Designing a minibinder against FolD: a walk through the trials

The target is the bifunctional protein FolD from Bacteria, and the binder is a 63-residue minibinder.

Target sequence: MTEEELLACVDRLNNDTDVDGFIIQLPLPAHINKQRIIERIDYRKDVDGFHPVNVGRLAIGLPCYISATPLGILTLMRRYGIKTSGKKCVILGRSNIVGKPMSQLMMQKHYGDTTVTVCHSHSANLEEECRQADILIAAIGKPEFVKADMVKEGAVVIDVGTTRVPDPTRKSGFRLCGDVRFDEVASKCSYITPVPGGVGPMTICMLMLNTLAAGKKAYYD
Starting binder sequence: MDEEEDFLKKFSKKSLNSEERFELIKKLFKKEGMEDELEGDDAKHLKAYFVYFYFENKFKFFN

Everything here, structures and outcomes alike, is computed by models, and no experiment has tested any of it.

Trial 1 makes three swaps in the starting design, H45D + Y49R + F53I. For the binder carrying them, association with the target is predicted to be favored over the starting design. Position 45 is in a loop, where H45 packs on the target's K216; D45 has no steady contact. Position 49 is on the binder's strand, and its backbone pairing with the target's D20 and G21 survives the swap, while R49 adds packing on V19. Further along the strand, I53 keeps the target's L13 and I24 but gives up L6 and C9. One inference is charge: an acid suits the surroundings of K216, and a base suits those of D18 and D20. The three swaps arrive together, so none can claim the gain. All three carry forward into the working design.

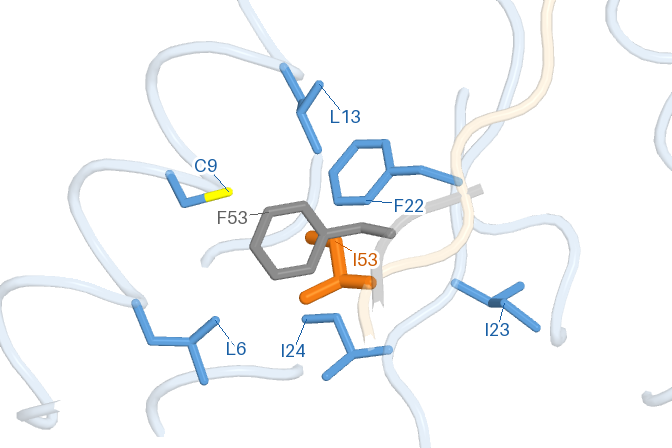
Close-up of F53I, with the old side chain in gray, the new one in orange and the target's L6, C9, L13, F22, I23 and I24 in blue. Throughout, dashed lines are the polar contacts of just the one model drawn; only those that persist from model to model count as bonds in the text.

Trial 2 makes one swap, E32Y, on the binder's second helix. In the event of E32Y, affinity for the target will probably stay put. E32 packs on the target's P201 and C205, and Y32 keeps P201 but loses C205. Perhaps the aromatic ring's fit against proline makes up for the lost neighbor. The working design stays as it was.

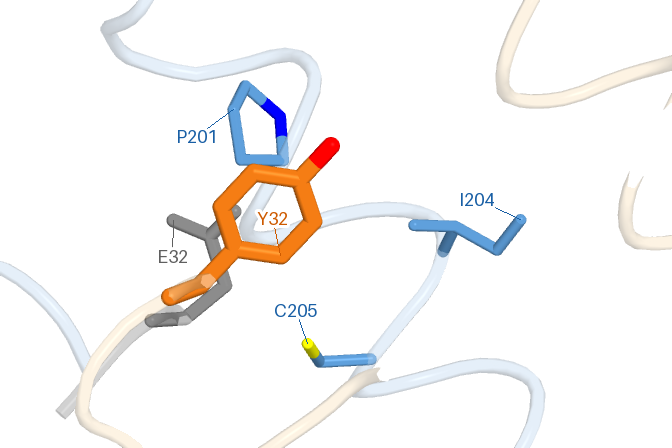
Close-up of E32Y, with the target's P201, I204 and C205.

Trial 3 pairs a helix swap with a strand swap, E32F + R49H. The modelled interaction between the target and this variant suffers. F32 behaves much as Y32 did, holding P201 and losing C205. At position 49, the histidine side chain hydrogen-bonds to the backbone of the target's D18, but the packing on V19 and the backbone pairing with D20 are gone; the pairing with G21 remains. A likely factor is that histidine carries less positive charge than arginine beside D18 and D20, though the two swaps can't be separated. Neither is kept.

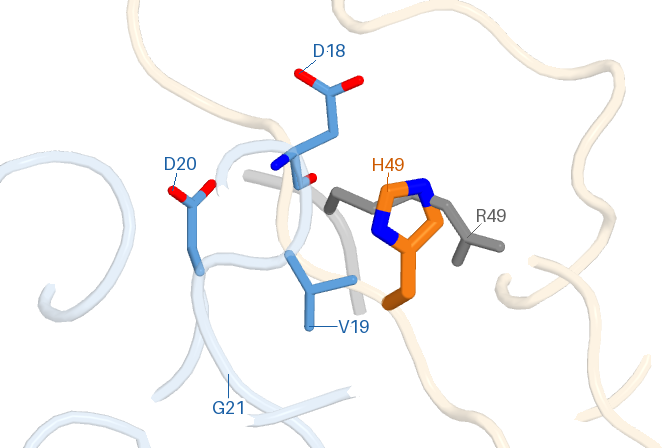
Close-up of R49H, with the target's D18, V19, D20 and G21.

Trial 4 combines F7L, on the first helix, with R49N, on the strand. After F7L + R49N, the predicted affinity for the target is far lower. F7 packs on the target's I204 and M208, while L7 only grazes I204. N49 sits near D18, V19, D20 and G21 without a firm hold on any of them, so the strand pairing of R49 is lost too. The binder's neighboring L8 also lets go of the target's L207. The smaller, non-aromatic side chain at 7 probably fills the greasy site less well, but the damage may come from either swap. The working design is unchanged.

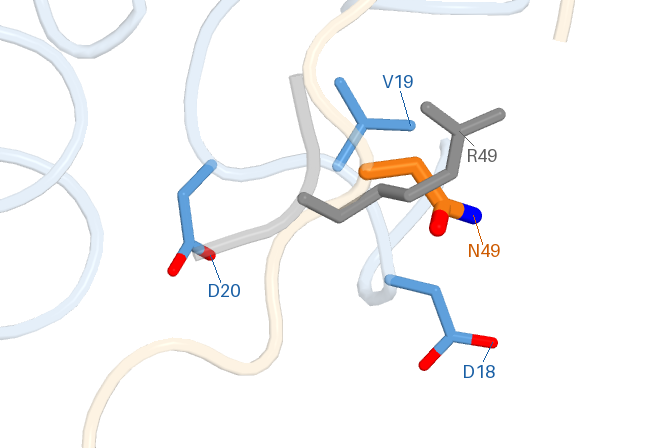
Close-up of R49N, with the target's D18, V19 and D20.

Trial 5 takes F11L, on the first helix, together with R49A, on the strand. Of the two, the working design and this variant, the better predicted binder of the target is the working design, by a wide margin. L11 still packs on the target's M208, as F11 does. A49 has little more than a loose brush with G21 and T211, and the backbone bonds to D20 and G21 at that position disappear, although the binder's A48 picks up a backbone pairing with D20. Alanine offers neither charge nor reach, which may be part of the trouble. Again the pair can't be split, and R49 and F11 both stay.

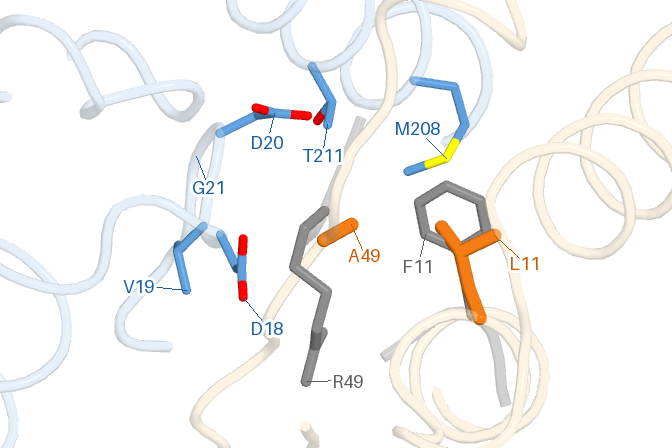
Close-up of R49A and F11L, with the target's D18, V19, D20, G21, M208 and T211.

Trial 6 brings three swaps, F11Y + E39D + A48R. Against the target, this variant is predicted to perform worse than the working design. Y11 keeps its packing on M208, and position 39, in a loop, has no steady contact before or after. The visible change is at loop position 48: A48 hardly meets the target, whereas R48 packs on D18 and D20 and forms a salt bridge with D20. It also lies close to the target's K217, and that like charge may offset the new bridge. Elsewhere, the binder's I53 loses the target's L13. So an added salt bridge doesn't guarantee a better prediction, and all three swaps are dropped.

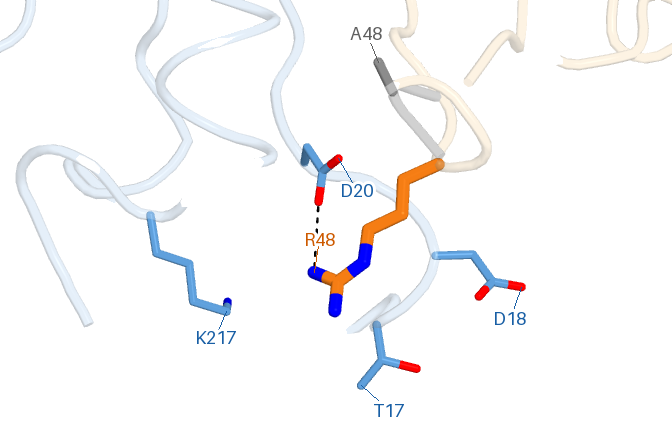
Close-up of A48R, with the old binder laid onto the new pose and the target's T17, D18, D20 and K217.

Trial 7 touches both ends of the chain with M1L + K60G. For the binder carrying these swaps, association with the target is predicted to be on par with the working design. M1 packs on the target's L176, and so does L1. Position 60, in a loop near the far end, has no steady contact either way. Trading one greasy side chain for another of similar size plausibly costs little here. The working design carries on without them.

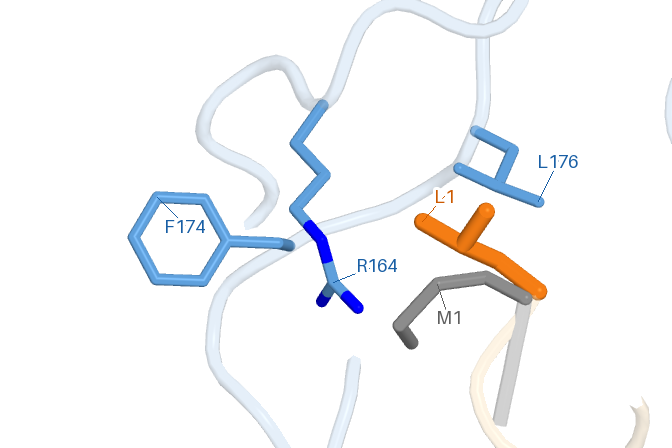
Close-up of M1L, with the target's R164, F174 and L176.

Trial 8 joins E37D, on the third helix, with Y52L, on the strand. In the event of E37D + Y52L, affinity for the target will probably decrease. D37 keeps the salt bridge that E37 makes with the target's R79, but the neighboring D36 loses its own bridge to that arginine. On the strand, Y52 packs on I23 and Q25 and hydrogen-bonds to Q25; L52 keeps only I23. Leucine has no polar group to offer Q25, which is one likely reason, but the altered acids could matter as well. Y52 and E37 remain.

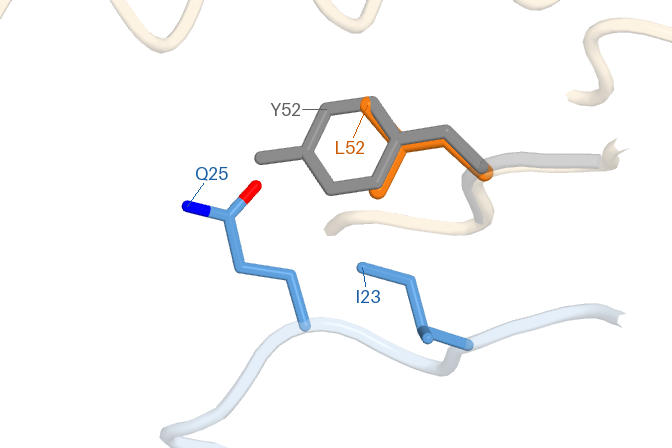
Close-up of Y52L, with the target's I23 and Q25.

Trial 9 makes three helix swaps, E5S + F7D + L28W. The modelled interaction between the target and this variant suffers badly. S5 loses the hydrogen bond that E5 makes to the target's Q25. D7 has no steady contact, where F7 packs on I204 and M208. W28, on the second helix, hydrogen-bonds to the backbone of P201 and packs on P201 and I204, but gives up C205. The whole pose also shifts. A charged side chain probably suits the greasy patch around I204 and M208 poorly, though three swaps and a moved pose leave the blame shared. None is kept.

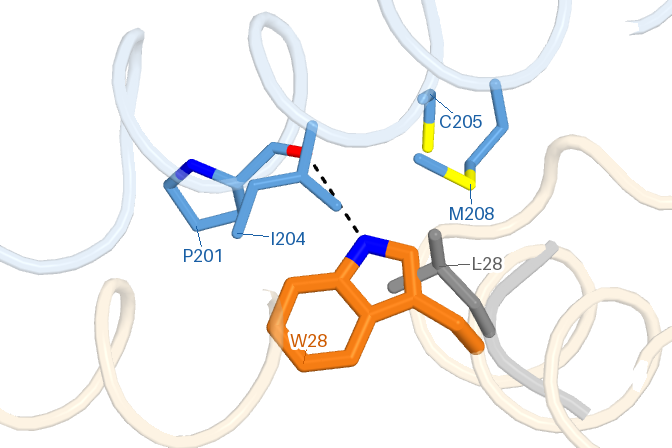
Close-up of L28W, with the target's P201, I204, C205 and M208.

Trial 10 puts in two tryptophans, V51W + K60W. After V51W + K60W, the predicted affinity for the target is lower. V51 sits mid-strand, packing on the target's L13 and V19 and pairing backbone to backbone with G21 and I23. W51 still packs on L13 and V19, but both backbone pairings are gone and the pose shifts. Position 60 touches nothing steadily in either version. The inference is that tryptophan is too bulky to let the strand lie as it did. V51 stays.

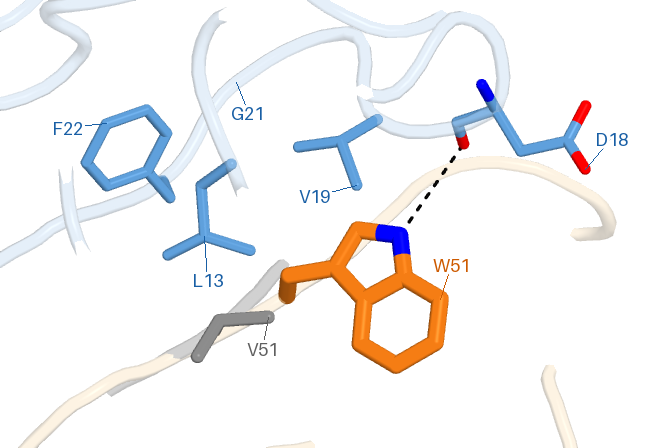
Close-up of V51W, with the target's L13, D18, V19, G21 and F22.

Trial 11 makes two acidic swaps, F7E + D36E. Of the two, the working design and this variant, the better predicted binder of the target is the working design. E7 scarcely meets I204 and loses M208. On the third helix, E36 drops the salt bridge that D36 makes with the target's R79, even though the charge is the same. A few contacts appear elsewhere, such as the binder's M34 on the target's T75. Acid in a greasy site is a plausible cause, but the lost bridge is another candidate. The working design is unchanged.

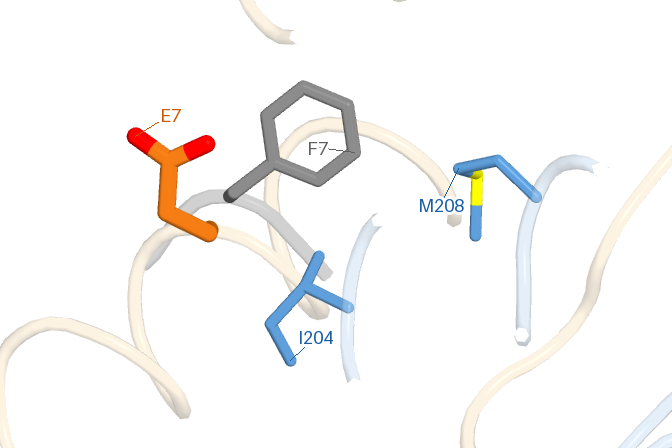
Close-up of F7E, with the target's I204 and M208.

Trial 12 makes a single swap, D41H, in the loop before the strand. Against the target, the D41H variant is predicted to perform better than the working design. D41 has no steady contact, while H41 packs on the target's L212 and K216. Around it, the binder's F22 also reaches L212, and the backbone of G40 hydrogen-bonds to K216. An aromatic ring probably suits L212 better than a charged acid does. Because this swap stands alone, the predicted gain belongs to it. H41 joins the working design.

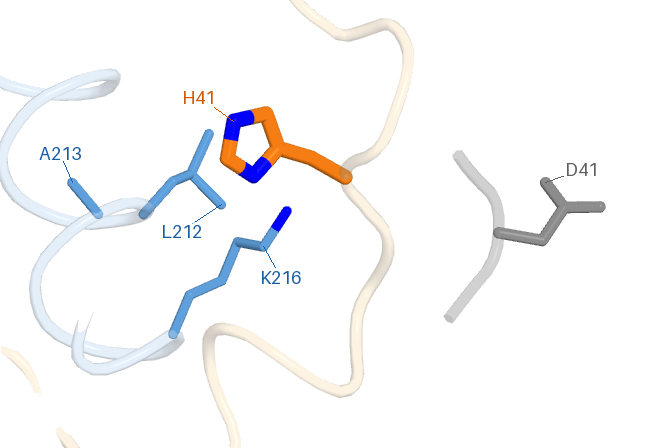
Close-up of D41H, with the old binder laid onto the new pose and the target's L212, A213 and K216.

Trial 13 has three swaps, F7L + E32V + L46F. For the binder carrying them, association with the target is predicted to be strongly disfavored relative to the working design. L7 has no steady contact. V32 keeps C205 but loses P201, the reverse of what Y32 and F32 do. F46, in the loop, still packs on L212, as L46 does, while the binder's F22 and I25 both lose that leucine. The lost aromatic bulk at 7 may weigh most, but this bundle can't prove it. All three swaps are set aside.

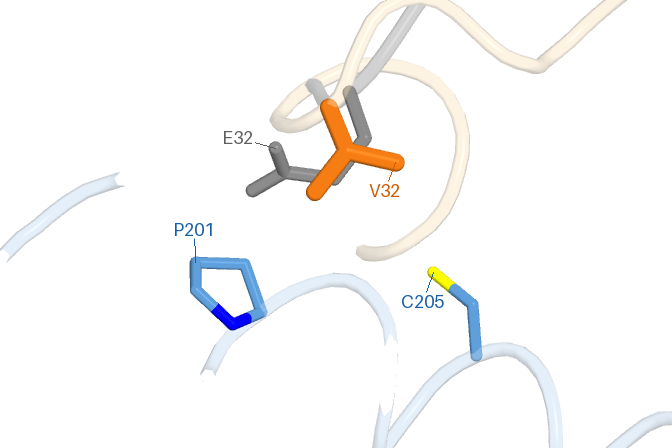
Close-up of E32V, with the target's P201 and C205.

Trial 14 swaps D45E, in the loop, and F62E, near the chain's end. In the event of D45E + F62E, affinity for the target will probably increase. In the working design D45 now packs on the target's L212 and K216, and E45 does the same. Position 62 has no steady contact before or after. There is some trading elsewhere: H41 loses K216 but keeps L212, and I53 gains C9. An acid near K216 makes sense on charge, but the contacts don't explain why the longer one should do better, or which swap matters. Both carry forward.

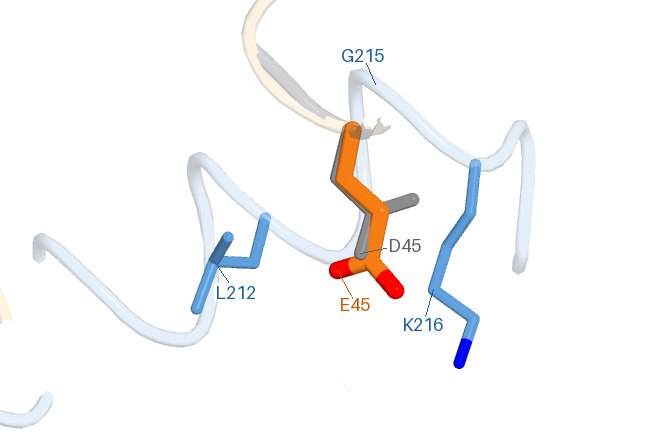
Close-up of D45E, with the target's L212, G215 and K216.

Trial 15 makes two conservative helix swaps, I25V + M34L. The modelled interaction between the target and this variant is unaffected. V25 keeps M208 but loses L212, while L34 keeps R79 and M202 and adds C205. All of these side chains are greasy, so similar behavior is no surprise. The working design stands.

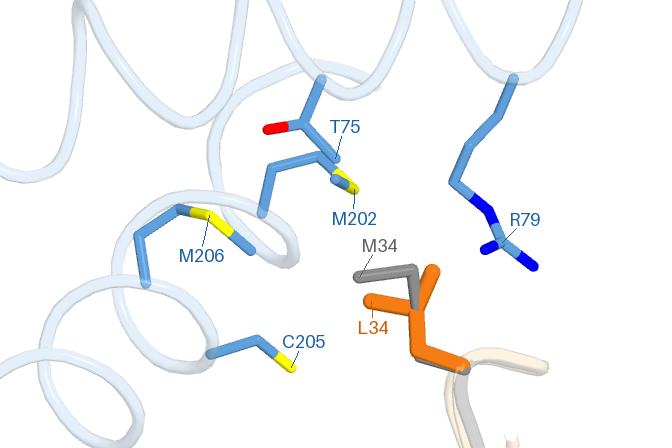
Close-up of M34L, with the target's T75, R79, M202, C205 and M206.

The best design overall is therefore the one from trial 14, predicted to be far better than the start. It carries D41H, H45E, Y49R, F53I and F62E.

Final binder sequence: MDEEEDFLKKFSKKSLNSEERFELIKKLFKKEGMEDELEGHDAKELKARFVYIYFENKFKFEN

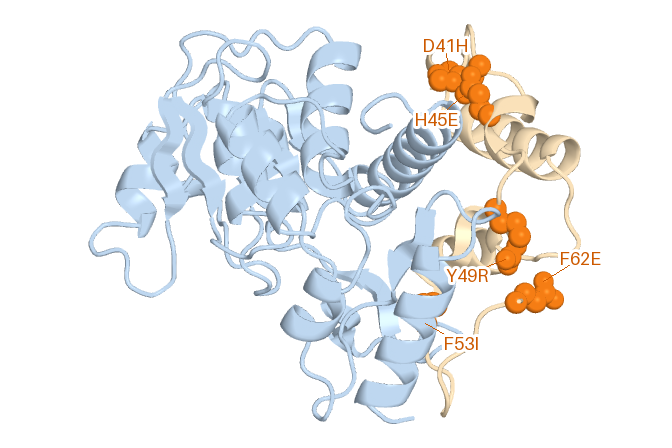
The whole final complex, with the target in pale blue, the binder in pale orange and the side chains that differ from the start as orange spheres.

So what does this target want from a binder? The predictions favor a greasy helical face against the target's I204, C205 and M208, built from the binder's F7, F11, L28 and F29. Keep F7: leucine, aspartate and glutamate there all came in losing combinations, though never alone. Next to it, position 32 tolerates tyrosine.

On the strand, V51 and I53 pack on the target while their backbones pair with it, and the one tryptophan tried at 51 came with a loss of that pairing. Y52 offers both a ring and a polar group to Q25. At 49, arginine is the best supported choice near D18 and D20; histidine, asparagine and alanine all sat in losing variants, each with a partner swap. Adding a second arginine at 48 isn't favored either, with K217 close by.

At the edges, the predictions favor acids at 36 and 37 facing R79, an acid at 45 near K216, and histidine at 41 against L212. That last one is the clearest lesson, because it was tested alone. What to avoid is charge in the greasy helical site, bulk that disturbs the strand, and reading any bundled swap as if it had been tried by itself.